The starting design is a 66-residue helical minibinder that rests its second and third helices against a bacterial polyketide cyclase.

Target sequence: MHDFNAIAEAYMAAWNATDAESRAALIEKAFAADVRYRDPIMQGDSHAGIDALIAGVQGQFPGFRFTPKGDADGFDDTIRFSWALGPEGVASVIEGTDVCQIENGRLKTITGFLDKVPAR

Starting binder sequence: MTRMERVMARLREILARMDKSSPMYSIAKKFLQLLERKRQIPGYDPDSEFVRVAEAVLELALAQFQ

Predicted complex (target, then binder):
Amino acid sequence: MHDFNAIAEAYMAAWNATDAESRAALIEKAFAADVRYRDPIMQGDSHAGIDALIAGVQGQFPGFRFTPKGDADGFDDTIRFSWALGPEGVASVIEGTDVCQIENGRLKTITGFLDKVPAR
Amino acid sequence: MTRMERVMARLREILARMDKSSPMYSIAKKFLQLLERKRQIPGYDPDSEFVRVAEAVLELALAQFQ
Repeated sequence: MHDFNAIAEAYMAAWNATDAESRAALIEKAFAADVRYRDPIMQGDSHAGIDALIAGVQGQFPGFRFTPKGDADGFDDTIRFSWALGPEGVASVIEGTDVCQIENGRLKTITGFLDKVPAR
Repeated sequence: MTRMERVMARLREILARMDKSSPMYSIAKKFLQLLERKRQIPGYDPDSEFVRVAEAVLELALAQFQ
């Protein structure tokens, strides 16, 4: 049985890492080498693709941090968890939910959905 | 005035009065700097998703001011 909260925590730790060397280590820990990430806006493959996605989001939204929204849950090798993105300790600006497949304790596929975006 | 122009003007105003130790100060300041750079891009959409996120940052900063 996977520790689903620990897996979601490792994912968000990578997304929150601003130091490139620390982020590379966290990516290696959280993601399969051949990971595939897809959401309605972005995509990325492999550790290098994940690193580029994270760096891009950090550059677009300086000072924002990912925080968990509730507990992760899952079954077999499938995990689902929700997150909030915004200034830490203030409020969320963007929220989403990821559904992922796990391989050897690491995320192999990630399909993201956006639950909250800024109003038009 | 475009949304972008309104957001930039309001960010300049609140940054001039904010407590620099506020967690929102550095964030609001960085968003203003990014908006200033994007304004220089010919044809940049003043209602882009980035501008809407910056407006959300402005509203959060205003809420902290009270």

All structures and outcomes here are computed predictions, plausible but never checked by experiment.

The interface is mostly nonpolar. The binder's Phe31 and Val53 both meet target Phe61 and Phe64, while its Met24, Ile27 and Leu60 gather around target Pro87. Binder Lys30 and Leu34 lie against target Pro62, binder Phe50 against target Gln60, and binder Arg52 against target Arg120. Each candidate mutates the working design, meaning the best binder so far, and is compared with it.

What happens on changing Met24 to Trp and Leu60 to Met?

Predicted affinity decreases, and the starting design stays. Both original residues touch target Pro87 and Val90, whereas the candidate cannot be placed reliably. Tryptophan may be too bulky for this shared patch, but either mutation could be responsible.

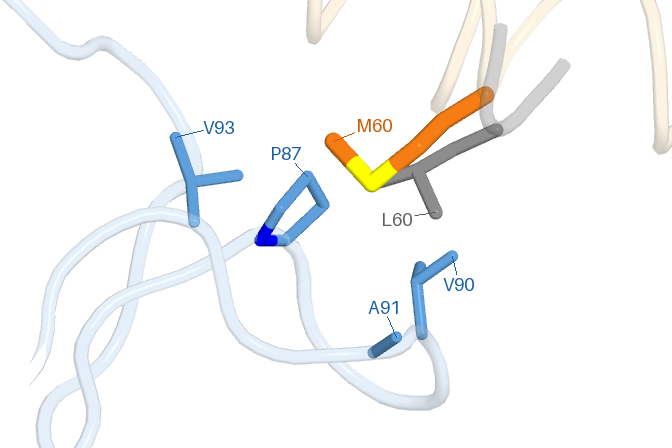
Leu60 to Met beside target Pro87, Val90, Ala91 and Val93, with the old side chain gray, the new one orange and target residues blue. Dashes in these pictures mark polar contacts in a single prediction; the text counts only contacts that most of the models share.

How do Ser26 to Ala and Phe31 to Ile fare?

The pair is expected to reduce affinity and is dropped. Binder Ser26 has no steady target contact, but Phe31 lies against target Phe61, Pro62 and Phe64. Losing that ring is the likelier cause, though the candidate's binding position is uncertain.

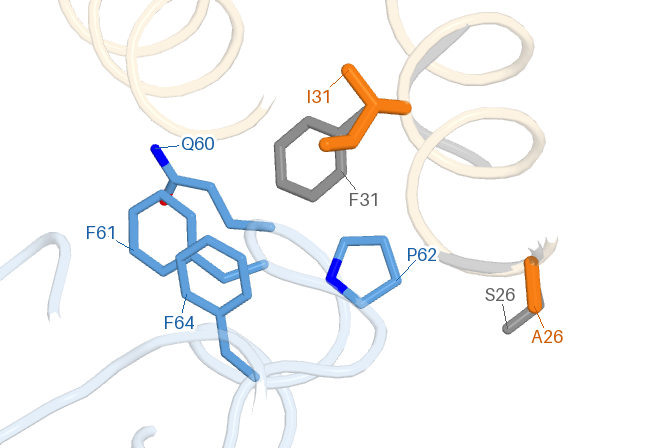
Phe31 to Ile and Ser26 to Ala, overlaid on the earlier pose near target Gln60, Phe61, Pro62 and Phe64.

What comes of Leu34 to Glu with Phe65 to Val?

A large predicted gain makes this the working design. Glu34 gives up the leucine's contact with target Pro62, and position 65 has no lasting target contact before or after. Elsewhere, binder Ile27 gains target Phe64 and binder Phe50 gains target Pro62, while binder Ala56 and Leu60 lose target Val93 and Val90, respectively. These exchanges do not clearly explain the gain or assign it to either mutation.

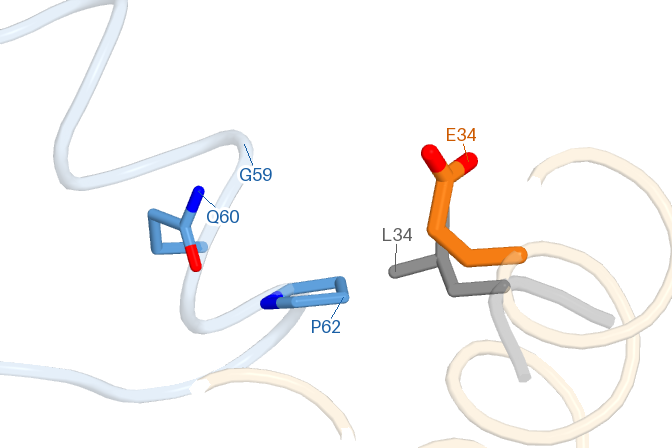
Leu34 to Glu near target Gly59, Gln60 and Pro62.

What about Phe31 to Ile alongside Val53 to Arg?

This candidate is expected to be a much weaker binder and is set aside. Both original side chains touch target Phe61 and Phe64, and no dependable arrangement emerges for their replacements. Removing a ring and putting a charge on this greasy surface could each be costly.

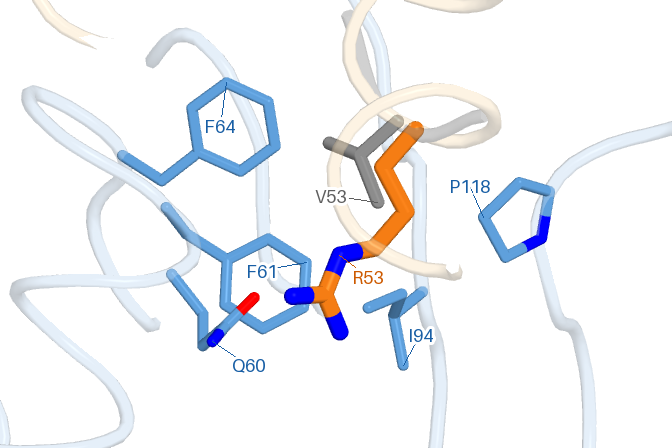
Val53 to Arg, overlaid on the earlier pose near target Phe61, Phe64, Ile94 and Pro118.

What does Ile14 to Ala do?

It brings a predicted loss, so isoleucine stays. Neither side chain at this first-helix position steadily touches the target, so contacts offer no explanation. The larger residue may help support the binder's own fold.

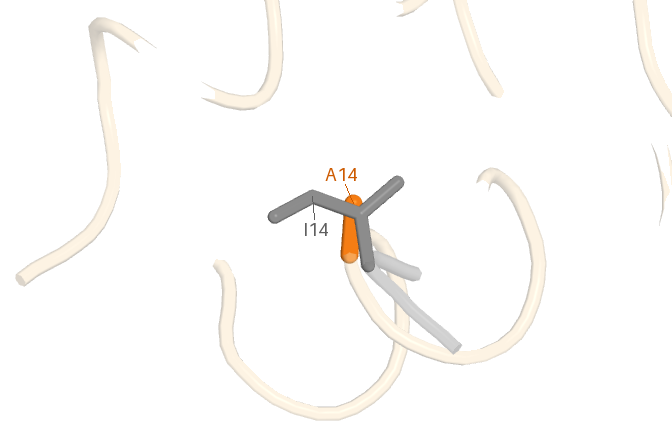
Ile14 to Ala, with no target residue close enough to be drawn.

How does the design respond to Ile27 to Thr and Leu60 to Ala?

Predicted affinity decreases sharply, and neither is kept. Ile27 touches target Gly63, Phe64 and Pro87, and Leu60 touches target Pro87 and Ala91. In the candidate the binder shifts, leaving Thr27 on target Phe61 and Phe64 and Ala60 on target Val93. Binder Phe31 and Phe50 also lose target Pro62, and binder Val53 loses target Phe64. The larger side chains probably help anchor the helices at target Pro87.

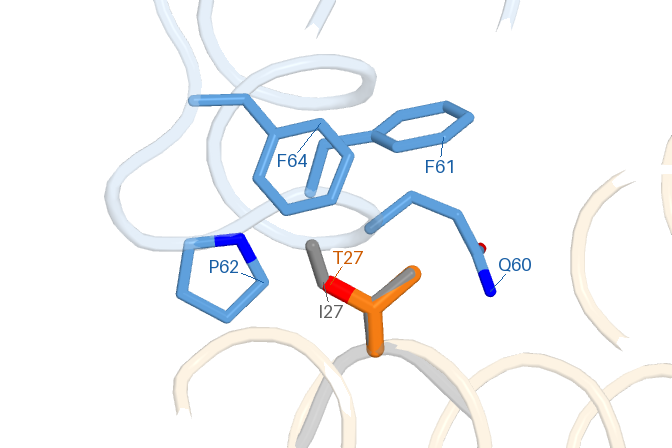
Ile27 to Thr near target Gln60, Phe61, Pro62 and Phe64, with the old binder overlaid on the new pose.

What follows from Pro23 to Glu and Phe50 to Ile?

The result is a large predicted loss, and the working design stands. Pro23 only grazes target Val90, while Phe50 rests on target Gln60 and Pro62. The new contacts cannot be read with confidence. The missing ring may matter, as may an acid placed near the target loop carrying Glu88.

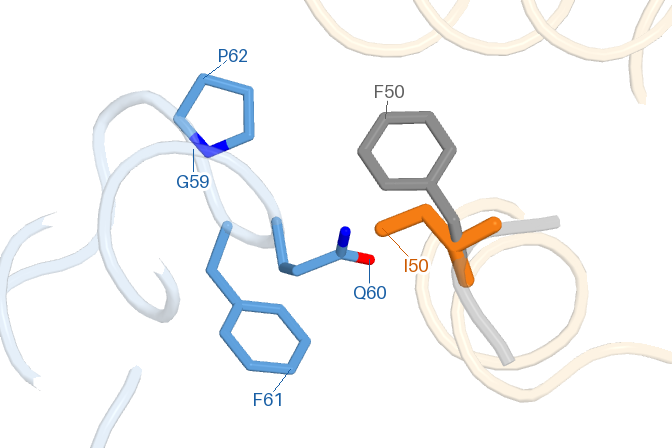
Phe50 to Ile beside target Gly59, Gln60, Phe61 and Pro62.

And Ile27 to His with Phe50 to His?

Together they are expected to reduce affinity greatly, so both are discarded. Ile27 covers target Gly63, Phe64 and Pro87, and Phe50 meets target Gln60 and Pro62. With the histidines, the binder finds no well-defined seat, perhaps because they are too polar for these contacts.

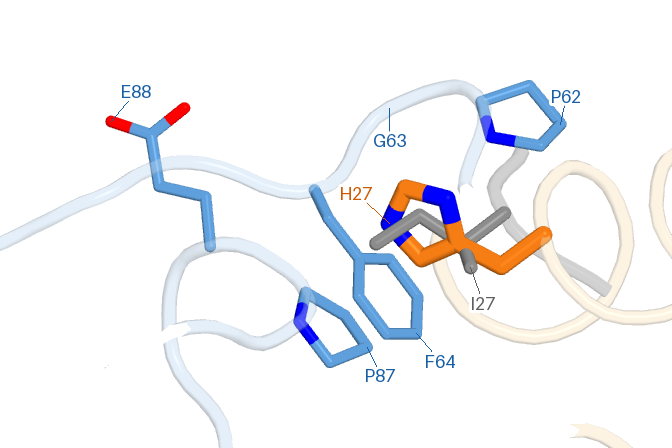
Ile27 to His near target Pro62, Gly63, Phe64, Pro87 and Glu88.

What is the effect of Glu49 to Leu?

Predicted affinity increases greatly, and the mutation joins the working design. The glutamate, on the third helix, has no steady partner on the target, whereas leucine reaches target Val117, plausibly extending the hydrophobic interface. Target Arg120 also gains a salt bridge with binder Asp45 and a hydrogen bond with the backbone of binder Asp47. Binder Phe50 trades target Pro62 for Phe61, and binder Ile27 leaves target Phe64.

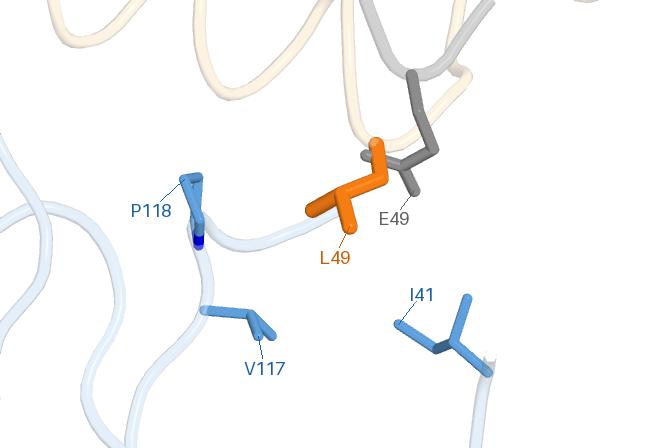
Glu49 to Leu beside target Ile41, Val117 and Pro118.

Where do Phe50 to Lys and Val53 to Trp lead?

They give what is expected to be a far weaker binder and are not carried forward. Phe50 touches target Gln60 and Phe61, and Val53 nestles among target Phe61, Phe64, Val93, Ile94 and Pro118. The candidate's placement is unreliable, but tryptophan may overfill that pocket while lysine replaces a ring with a charge.

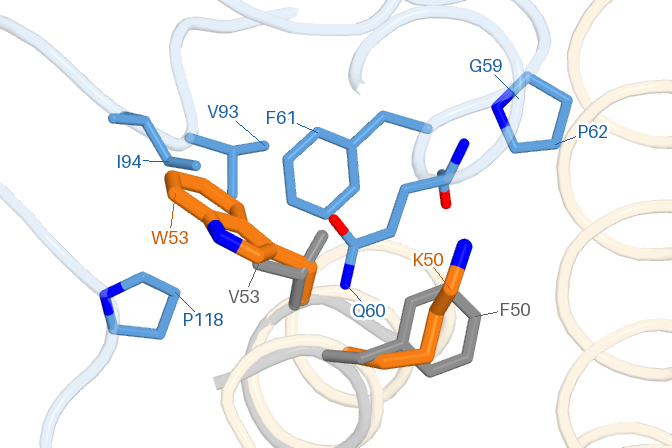
Val53 to Trp and Phe50 to Lys, overlaid on the earlier pose near target Gln60, Phe61, Val93, Ile94 and Pro118.

What results from Pro23 to Lys and Glu34 to Leu?

The pair is expected to enhance affinity greatly, and both enter the working design. Neither old residue holds a steady target contact. Lys23 now hydrogen-bonds to the backbone of target Glu88, and the restored Leu34 lies against target Gln60 and Pro62. Either could help, and this candidate does not separate them.

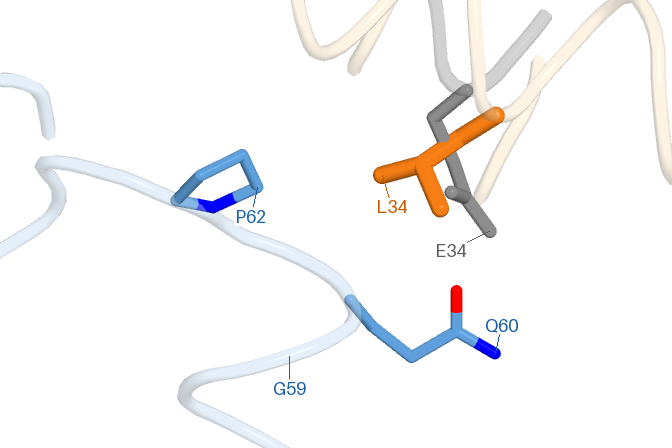
Glu34 to Leu near target Gly59, Gln60 and Pro62.

How does Val53 to Ile compare?

Predicted affinity decreases, so valine is retained. Both side chains touch target Phe61, Phe64, Val93, Ile94 and Pro118, but with isoleucine the neighbouring binder Arg52 no longer rests against target Pro118. The pocket seems to have little room for even one extra carbon.

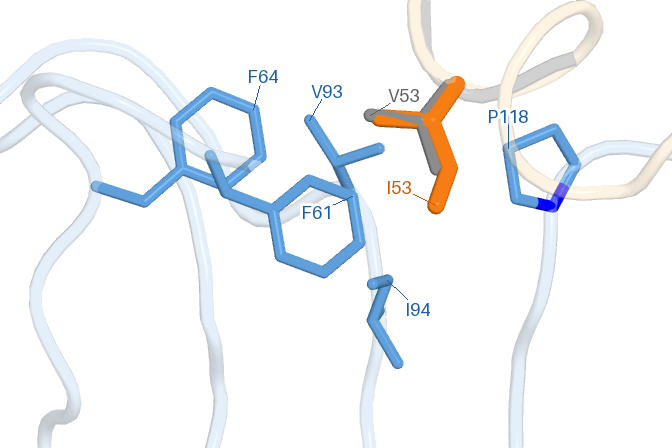
Val53 to Ile among target Phe61, Phe64, Val93, Ile94 and Pro118.

What if Phe50 to Ile is paired with Arg52 to Tyr?

There is a predicted loss, and the pair is left out. Position 50 moves from target Phe61 to Gln60. Tyr52 lies on target Pro118 and Ala119, lacking the arginine's hydrogen bond to the Pro118 backbone and its contact with target Arg120. Binder Lys38, Asp47 and Leu49 also lose their links to target Gln60, Arg120 and Val117, respectively. These losses apparently outweigh any relief from removing a positive charge beside target Arg120.

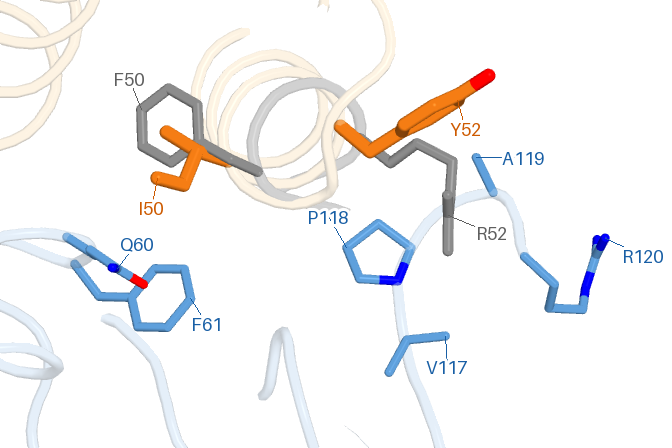
Arg52 to Tyr and Phe50 to Ile near target Gln60, Phe61, Pro118, Ala119 and Arg120.

What do Lys30 to Thr and Phe31 to Val do together?

They are expected to reduce affinity steeply, and neither is adopted. Thr30 keeps the lysine's contact with target Pro62. Val31 also touches that proline but loses target Phe61 and Phe64, which suggests that valine is too short, although the threonine may contribute.

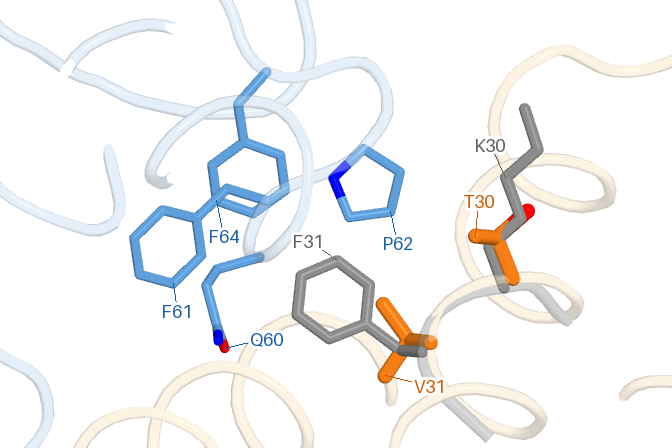
Phe31 to Val and Lys30 to Thr beside target Gln60, Phe61, Pro62 and Phe64.

How does Leu34 to Lys fare?

Predicted affinity is about the same, and the working design keeps leucine. Lysine preserves the contacts with target Gln60 and Pro62 and adds a hydrogen bond to the backbone of target Gly59. Its long carbon chain probably stands in for leucine, with no evident net benefit from the new bond.

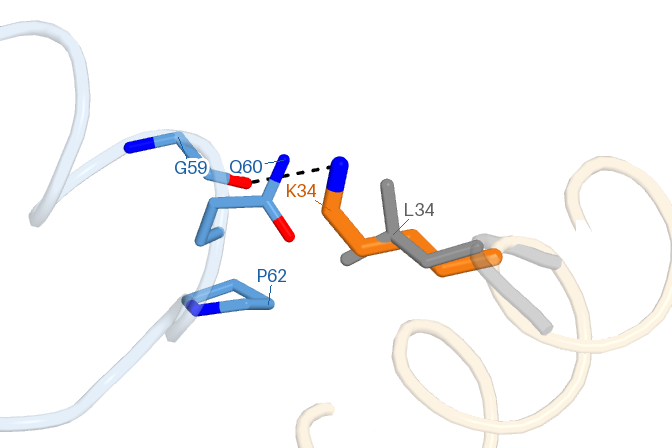
Leu34 to Lys near target Gly59, Gln60 and Pro62.

What happens with Phe31 to Met?

The mutation is expected to leave affinity essentially unchanged, so phenylalanine remains. Methionine still reaches target Phe61 and Phe64, although it and binder Leu34 both lose target Pro62. Nonpolar reach may matter more here than an aromatic ring.

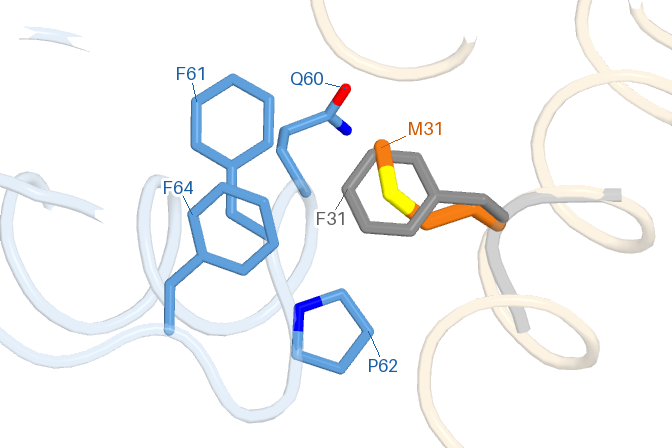
Phe31 to Met beside target Gln60, Phe61, Pro62 and Phe64.

The best design overall differs from the start by Pro23 to Lys, Glu49 to Leu and Phe65 to Val, with position 34 back at leucine. Its interface is modelled with confidence, and it is expected to be a much stronger binder than the starting design.

Final binder sequence: MTRMERVMARLREILARMDKSSKMYSIAKKFLQLLERKRQIPGYDPDSLFVRVAEAVLELALAQVQ

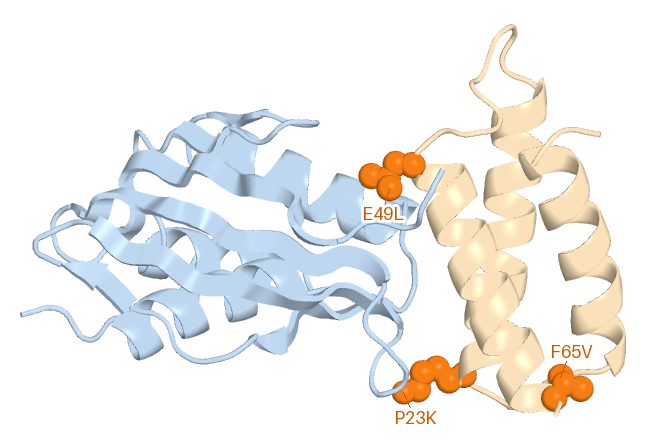
The whole final complex, with the target pale blue, the binder pale orange and side chains that differ from the start as orange spheres.

Against this target, the predictions favor a closely fitted nonpolar core over target Phe61 and Phe64. That means a small valine at binder position 53 and a side chain with reach, phenylalanine or methionine, at 31. They also favor keeping binder Phe50 beside target Phe61, and binder Met24, Ile27 and Leu60 around target Pro87, though that evidence comes from paired mutations.

At the rim, the clearest predicted benefit comes from binder Leu49 against target Val117. Binder Lys23 and Arg52 supply hydrogen bonds to the target's backbone, and position 34 accepts leucine or lysine. Away from the interface, binder Ile14 is preferred to alanine, while Val65 accompanies a predicted gain that remains unexplained. The predictions argue against extra bulk or charge at 53, short branched residues at 31, and smaller or more polar replacements at 27, 50 and 60.